Designing a nanobody against a bacterial pyrophosphokinase

How does a binder grip a surface where greasy side chains lie among charges and exposed backbone? It has to cover the hydrophobic groups without stranding polar ones away from water. That is the problem posed by this patch of strand and loops on 2-amino-4-hydroxy-6-hydroxymethyldihydropteridine pyrophosphokinase, a folate biosynthesis enzyme, here from Ignavibacteriota.

Target sequence: MNEEKLNTAFIGIGSNEGDKLENIKAAIHLISKLPHCRIEKVSSFYETLPFGEIVQNNFLNAVIKISTESEPHQLFTELKNIESNLGRIIRQKWGPREIDLDILLFNDLIFSDEIITLPHKGIIYRDFVLVPLVEIEPEIIHPVFNKKLCDFIPELKTKNIINKLSKPLFIEENYLGIK

Starting nanobody (VHH): QVQLQESGGGLVQAGGSLRLSCAASGRTSGLLGTGWYRQAPGKEREFVATIIIYDWTNYADSVKGRFTISRDNAKNTVYLQMNSLKPEDTAVYYCAAFGGKIYRGNTPGESQYNYWGQGTQVTVSS

Predicted starting complex, target first:
Amino acid sequence: MNEEKLNTAFIGIGSNEGDKLENIKAAIHLISKLPHCRIEKVSSFYETLPFGEIVQNNFLNAVIKISTESEPHQLFTELKNIESNLGRIIRQKWGPREIDLDILLFNDLIFSDEIITLPHKGIIYRDFVLVPLVEIEPEIIHPVFNKKLCDFIPELKTKNIINKLSKPLFIEENYLGIK
Amino acid sequence: QVQLQESGGGLVQAGGSLRLSCAASGRTSGLLGTGWYRQAPGKEREFVATIIIYDWTNYADSVKGRFTISRDNAKNTVYLQMNSLKPEDTAVYYCAAFGGKIYRGNTPGESQYNYWGQGTQVTVSS
């Protein structure tokens, strides 16, 4: 008997330290292992210039679409645990490691508190969020502006994306497939 | 929880301008939007303007083009700039704020505003 509600969420993934590709692959794998969670789509991986004044390594960024029974705060906690787990594993081998996981959208929810803000602020201003999100959901609507996200692409004022990588085939074969 | 304090009301001649301020204090991180309502003597309170997260704004038809709502997040303050004032703009102006969950297509009505200021009088003489 299936009476559980599934939520749709979009997760931004970024890494700028260590083996960035392997960090993102590991994050996706751990997300796929969350209870009652299924990865529905994975964007291409984008190499991007760091944002802001601080000198940093380039990022590798992606967006994924998931189905989950988790509510927003539970999902946030699960993602923060994954960030911590990956950091602890990497530091046991080579030292500090960085993976950032952000909830970008959760259904059509508009919500803010001390912990989360949905929709995520960066969606319409950061090409490394907007472009991969539109890649996997071309018709998606921004809940606040009630406007397709693709219509914000011409309004972007900065370009941080410098390269688009093909999606690794193993991710589509290993994580997609649960209805 | 959240306290709202209006300021900037007063007496002004028709055609003049005033700027109202609404300072918020307390647990403001959960607020999704802040707006202005007004109530003239003997009338029901009516919507004037609202601003929500990411600076999406909406105005009553009677004030469009004359009033501008804005905010300064560093000061937790929302402003209502009122230009080209008319005698019919005379009212007590209330700042109001709301939080909680909303979804696309669900515009909050007056009853969803959880927090209200005490009001500030605006009087426009001819």

All structures and outcomes below come from a computational model, so they are plausible forecasts that no experiment has checked. Numbering is sequential along each chain and follows no antibody scheme. Residues belong to the nanobody unless marked as the target's. Each mutant is compared with the template, the best design so far.

1. What happens when G30->Q and L31->Y in CDR1 are combined with Y103->L and R104->K in CDR3? Result: the mutant is predicted to be strongly deleterious, and the model cannot place it reliably. In the template, G30 and L31 contribute little contact, whereas Y103 rests on target L109. R104 pairs backbones and forms a salt bridge with target D108, lies against target I141 and P143, and hydrogen-bonds to target N146. The CDR3 mutations are the likelier culprits, though none is isolated.

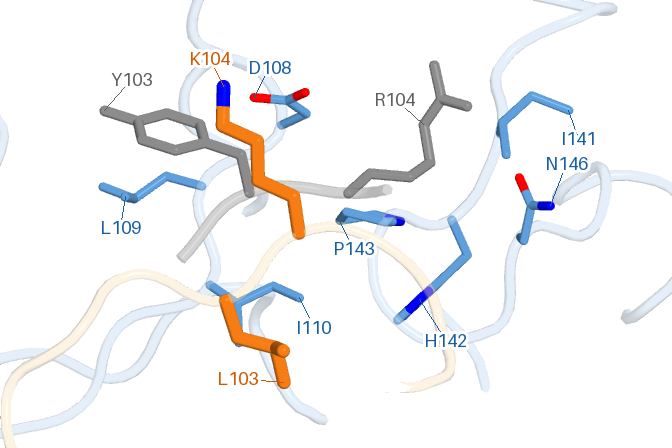
R104->K and Y103->L near target D108, L109, I141 and P143, with old side chains in gray, new ones in orange and target residues in blue. Throughout, dashed lines are the polar contacts of just the one model drawn; some don't hold up in repeat predictions, and the text doesn't count them.

2. What does Y103->F, which removes only a hydroxyl from CDR3, do alone? Result: it is predicted to be strongly deleterious, leaving no dependable binding pose. Phenylalanine keeps the ring that could cover target L109, so the known contact does not explain the loss.

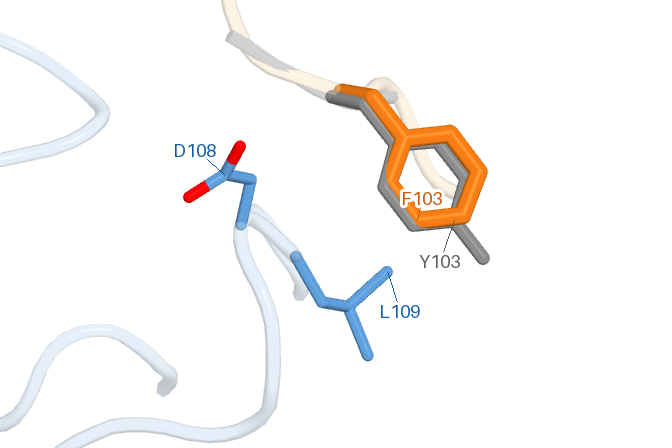
Y103->F beside target D108 and L109.

3. How does I102->L, which moves a methyl branch in CDR3, fare? Result: the mutation is predicted to be beneficial and enters the template. Both residues make a backbone-to-backbone hydrogen bond with target I110 and nestle against it. With the contacts unchanged, a more comfortable fit for leucine is only a guess.

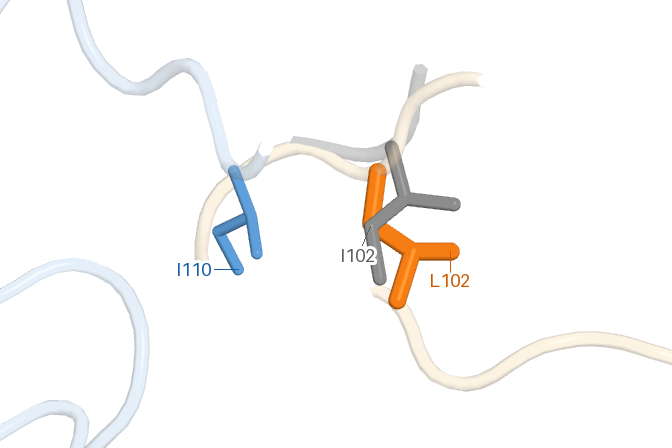
I102->L next to target I110.

4. What follows from K101->S and R104->K, both in CDR3? Result: a strongly deleterious effect is predicted. K101 leans on target L109, which serine only grazes, and Y103 loses its hold there too. K104 still touches target D108 but gives up the backbone hydrogen bond and the contacts with target I141, P143 and N146. Lysine may be a poor substitute for arginine's broad, flat tip, although either mutation could be responsible.

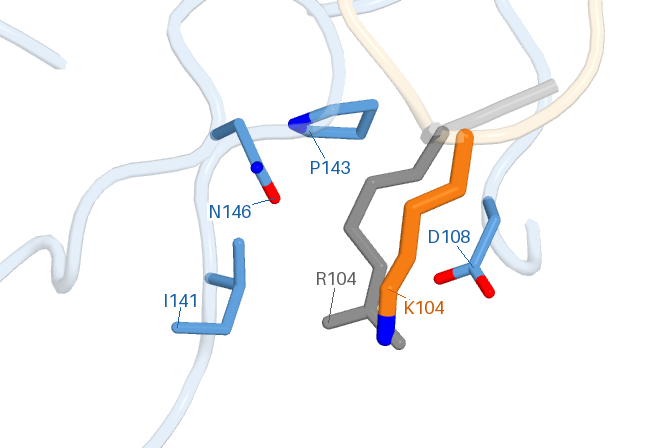
R104->K among target D108, I141, P143 and N146.

5. How do S29->L in CDR1 and N114->Q in CDR3 affect the design? Result: the pair is predicted to be neutral, so the template stands. Leucine gives up serine's hydrogen bond to target E114 but stays in contact with it. An exposed hydrogen bond competes with water, which may be why this one seems dispensable. Nanobody position 114 has no lasting contact in either form.

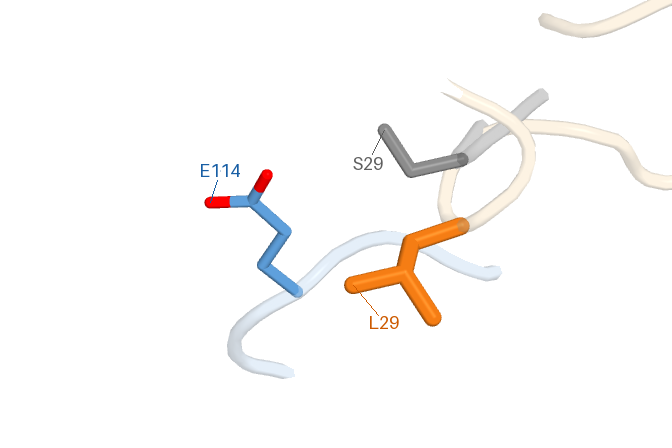
S29->L alongside target E114.

6. What about Y54->L and W56->L in CDR2, together with L102->Y and R104->L in CDR3? Result: this set is predicted to be strongly deleterious, and no convincing complex forms. The template's Y54 hydrogen-bonds to the backbone of target P119 and K121 and contacts target H142, V144 and F145, the last two shared with W56. Leucine's side chain can offer neither tyrosine's hydrogen bonds nor arginine's charge, and Y102 adds bulk beside target I110. The blame cannot be apportioned.

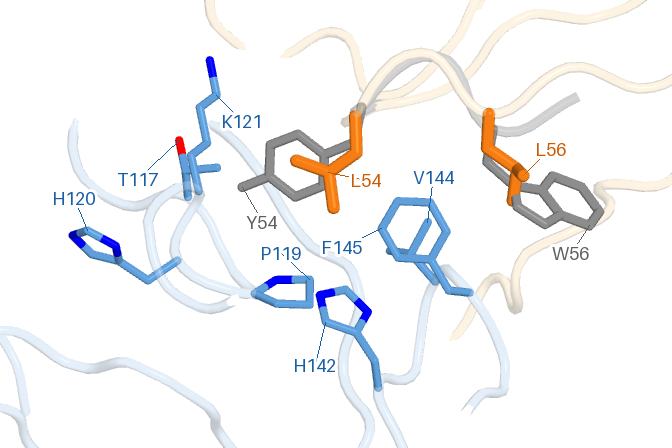
Y54->L and W56->L near target P119, K121, V144 and F145.

7. Suppose S29->L and N114->Q return, now with I53->L and W56->S in CDR2? Result: the combination is predicted to be beneficial, and all four mutations are carried forward. L53 keeps isoleucine's contacts with target I110 and V144 and also reaches target T117. S56 merely brushes target V144 and F145, so tryptophan's packing there appears unnecessary. Since the other pair is neutral in mutant 5, the gain probably arises in CDR2, from either mutation or both.

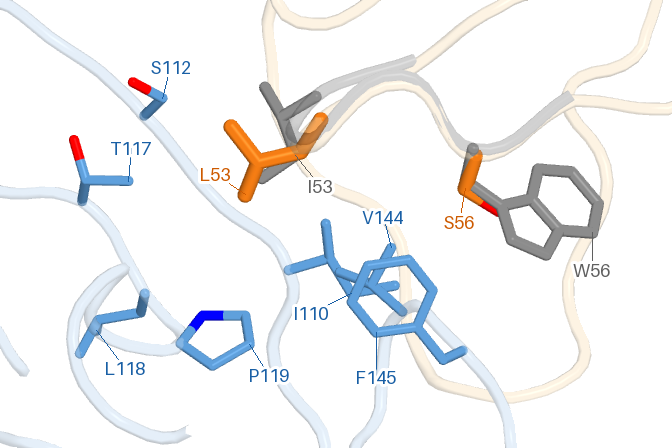
I53->L and W56->S with target I110, T117, V144 and F145.

8. What does R104->W, exchanging one large, flat CDR3 side chain for another, bring? Result: it is predicted to be strongly deleterious, with no trustworthy pose. Arginine here packs against target I141 and P143 while forming a salt bridge to target D108 and a hydrogen bond to target N146. Tryptophan is rigid and uncharged, and this spot plausibly needs a flexible stalk ending in a polar head.

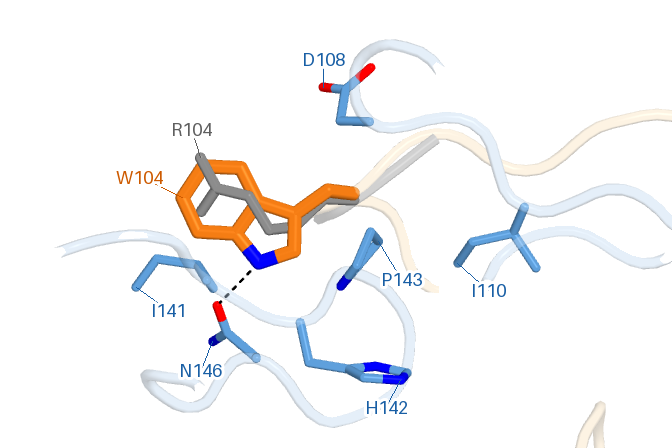
R104->W amid target D108, I141, P143 and N146.

9. How does CDR2 respond to L53->Y? Result: the prediction is strongly deleterious, and the nanobody finds no settled position. Leucine sits among target I110, T117 and V144. Isoleucine also fits here, which suggests a niche sized for a medium aliphatic group and too tight for a phenol ring.

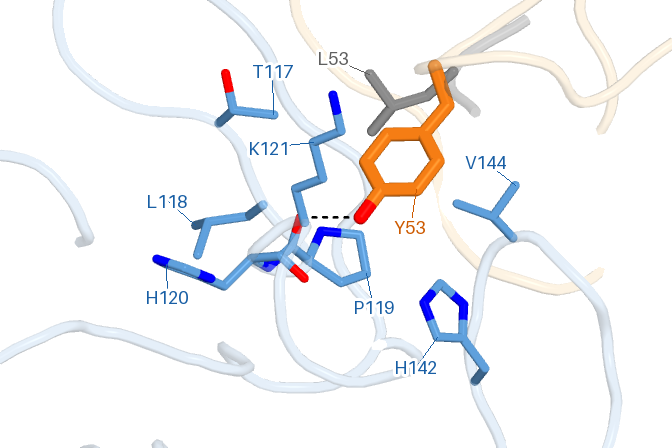
L53->Y near target T117, P119 and V144.

10. What comes of G99->S and N106->Q in CDR3? Result: together they are predicted to be beneficial, and both join the template. Neither position steadily touches the target before or after, while R104 loses its salt bridge with target D108 and its contact with target N146. The contacts do not account for the gain, though an effect on loop shape is possible.

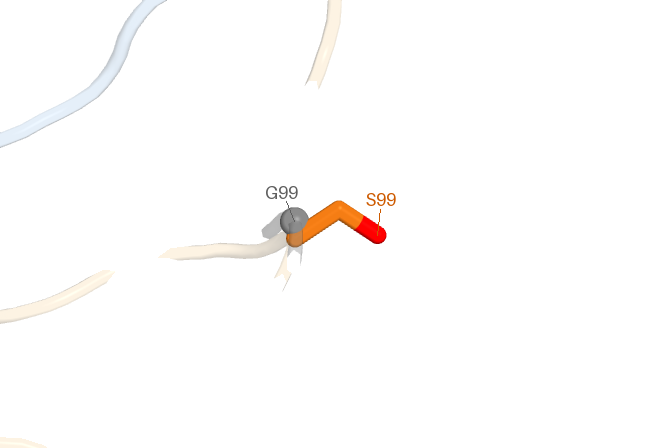
G99->S, with no target residue near enough to be drawn.

11. What if L53->V and Y54->V in CDR2 accompany L102->I and Y103->R in CDR3? Result: the mutant is predicted to be strongly deleterious. V53 keeps target T117 but lets go of target I110 and V144. V54 trades tyrosine's hydrogen bonds for a backbone one to target Y125. I102 preserves the pairing with target I110, but R103 leaves target L109, and R104 loses its backbone bond to target D108. New contacts from G30 and L32 to target S112, and from I52 to target V144, apparently fail to compensate.

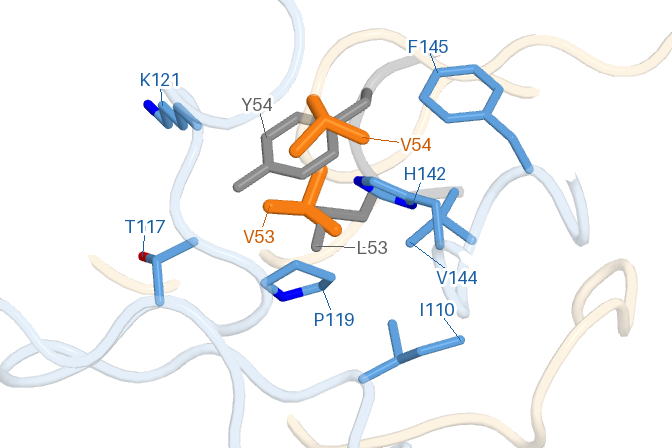
Y54->V and L53->V with target I110, T117, P119, K121 and V144.

12. How does the design fare with S56->Y in CDR2 and K101->V, R104->L and G105->W in CDR3? Result: the outcome is predicted to be strongly deleterious, without a credible docked structure. In the template, K101 covers target L109 and F111, and the backbones of R104 and G105 bond to target D108 and P143, respectively. Disturbing this stretch probably matters more than replacing the loosely engaged S56.

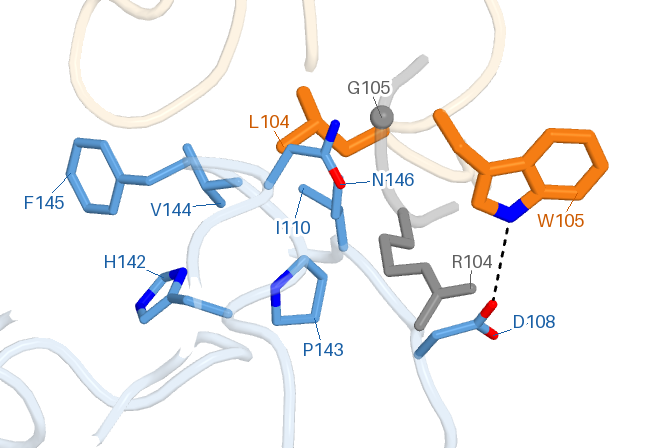
R104->L and G105->W near target D108, P143 and N146.

13. What is the effect of Y54->E in CDR2 with G100->F in CDR3? Result: these are predicted to be strongly deleterious, and the binding pose becomes uncertain. Glutamate puts a charge where tyrosine's ring meets target P119, H142 and F145, which is probably costly to bury. Phenylalanine may also crowd target I110 and F111, which G100 only skims.

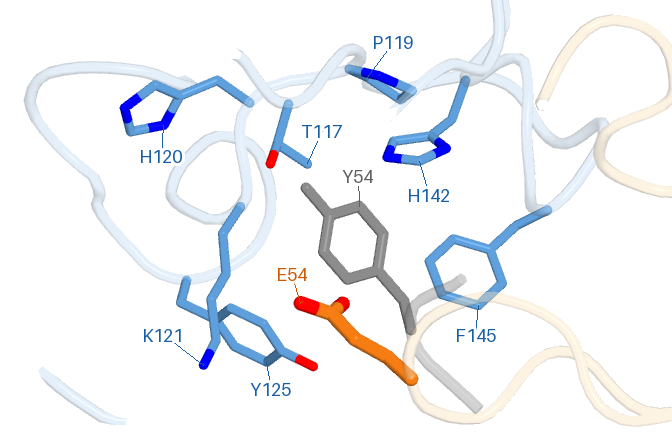
Y54->E, overlaid on the template's pose, near target P119, K121, H142 and F145.

14. What does reversing a CDR3 charge with K101->D do? Result: it is predicted to be strongly deleterious. Lysine lies across target L109 and F111, whereas aspartate reaches only the former. A short, negative side chain may be ill suited to a hydrophobic strand flanked by acidic residues such as target D108 and D113.

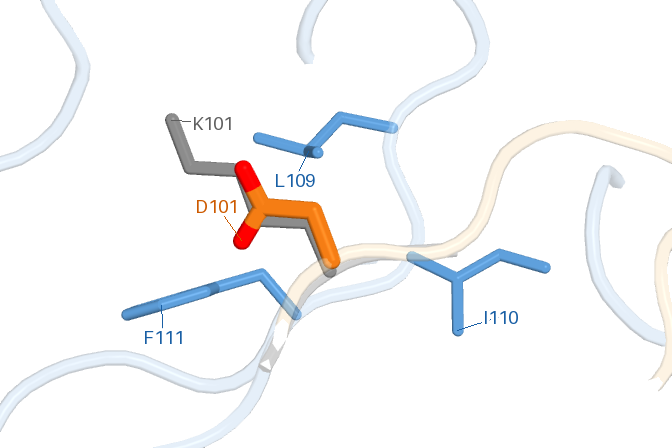
K101->D beside target L109, I110 and F111.

15. And K101->P in CDR3, paired with the reversion L29->S in CDR1? Result: this mutant is predicted to be neutral and is not adopted. S29 regains its hydrogen bond to target E114, and R104 recovers its salt bridge to target D108 and contact with target N146. Like aspartate, proline touches target L109 and loses target F111. Unless those gains mask a cost, aspartate's trouble probably stems from its own chemistry more than from lysine's absence.

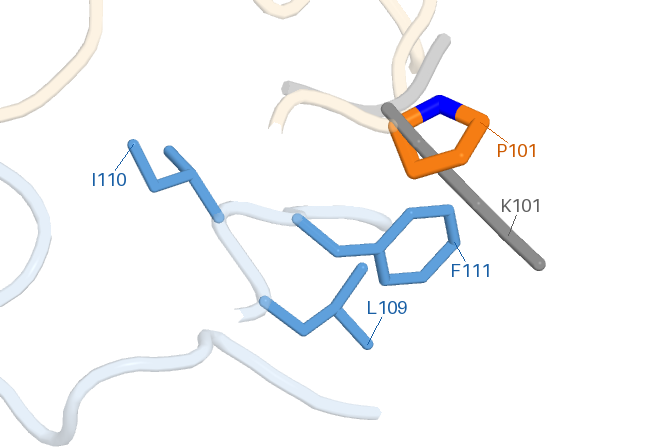
K101->P beside target L109, I110 and F111.

16. What happens when two glycines acquire side chains, through G30->I in CDR1 and G105->Y in CDR3? Result: the change is predicted to be deleterious. I30 gains packing against target S112, D113 and E114, while L29 loses the last of these. Y105 has no stable contact, forfeiting glycine's backbone hydrogen bond to target P143. Glycine may permit a close approach that tyrosine cannot, though the two mutations are not separated.

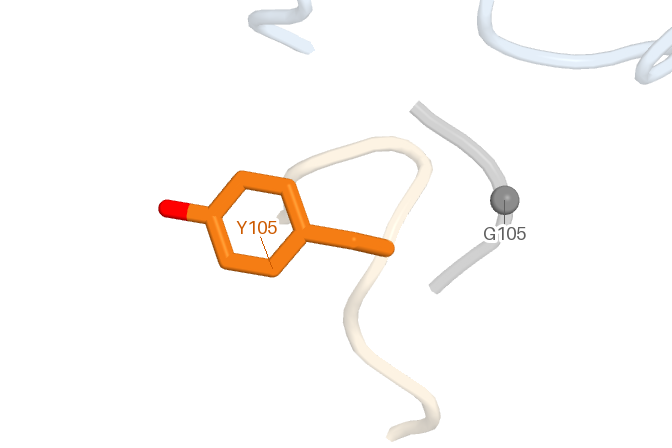
G105->Y, with the template overlaid on the mutant's pose and no target residue near enough to be drawn.

17. How do R27->H in CDR1, Y54->D in CDR2, and L102->F and G105->I in CDR3 act together? Result: they are predicted to be strongly deleterious, yielding no reliable complex. R27 hardly meets target E114, but the other positions supply hydrogen bonds to the backbone of target P119, K121, I110 and P143. Disrupting those is the likelier cause.

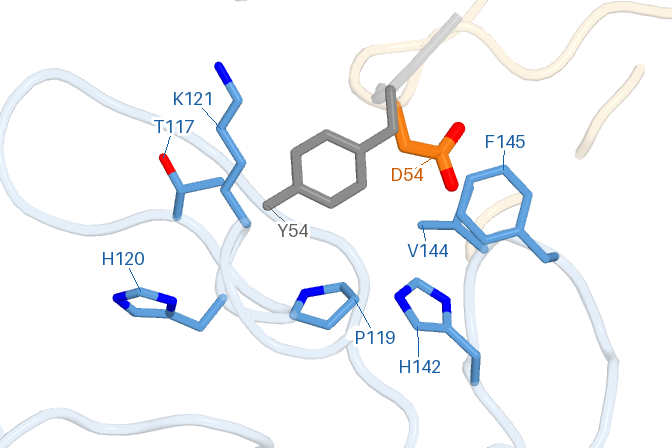
Y54->D, superimposed on the template's pose, near target P119, K121, H142 and F145.

The best design overall is mutant 10, which is predicted to be far better than the start and has a confidently modelled interface. It carries S29->L, I53->L, W56->S, G99->S, I102->L, N106->Q and N114->Q.

Final sequence: QVQLQESGGGLVQAGGSLRLSCAASGRTLGLLGTGWYRQAPGKEREFVATIILYDSTNYADSVKGRFTISRDNAKNTVYLQMNSLKPEDTAVYYCAAFSGKLYRGQTPGESQYQYWGQGTQVTVSS

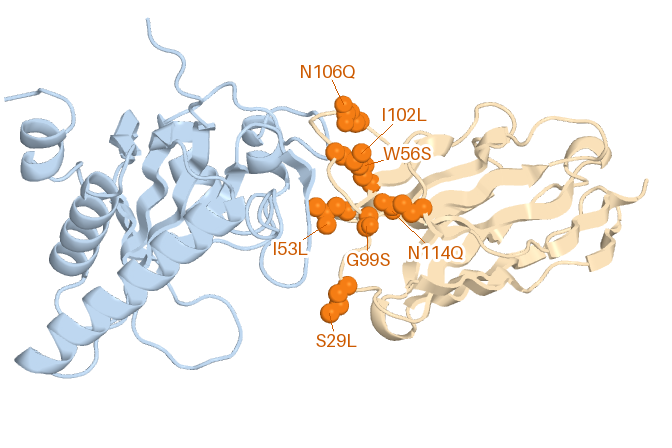
The whole final complex, with the target in pale blue, the nanobody in pale orange and side chains that differ from the start as orange spheres.

What, then, does this target want? The predictions favor a CDR3 that pairs its backbone with the target's, joining L102 to target I110, R104 to target D108 and G105 to target P143. They prefer leucine to isoleucine at 102, tyrosine to phenylalanine at 103, and arginine at 104, even though its salt bridge comes and goes. Glycine looks safest at 105, and the favored S99 and Q106 pair may help indirectly.

In CDR2, the predictions favor a medium aliphatic residue at 53, among target I110, T117 and V144, and tyrosine at 54 for both packing and hydrogen bonding, although 54 and 105 are changed only alongside other positions. In CDR1, L32 covers target I110 and F111 but is never varied. Positions 29 and 56 seem more forgiving, and 101 appears to accept lysine or proline.

The clearest things to avoid are tyrosine at 53, aspartate at 101, phenylalanine at 103 and tryptophan at 104. More broadly, the predictions argue against gaining extra contacts at the expense of the CDR3 backbone hydrogen bonds.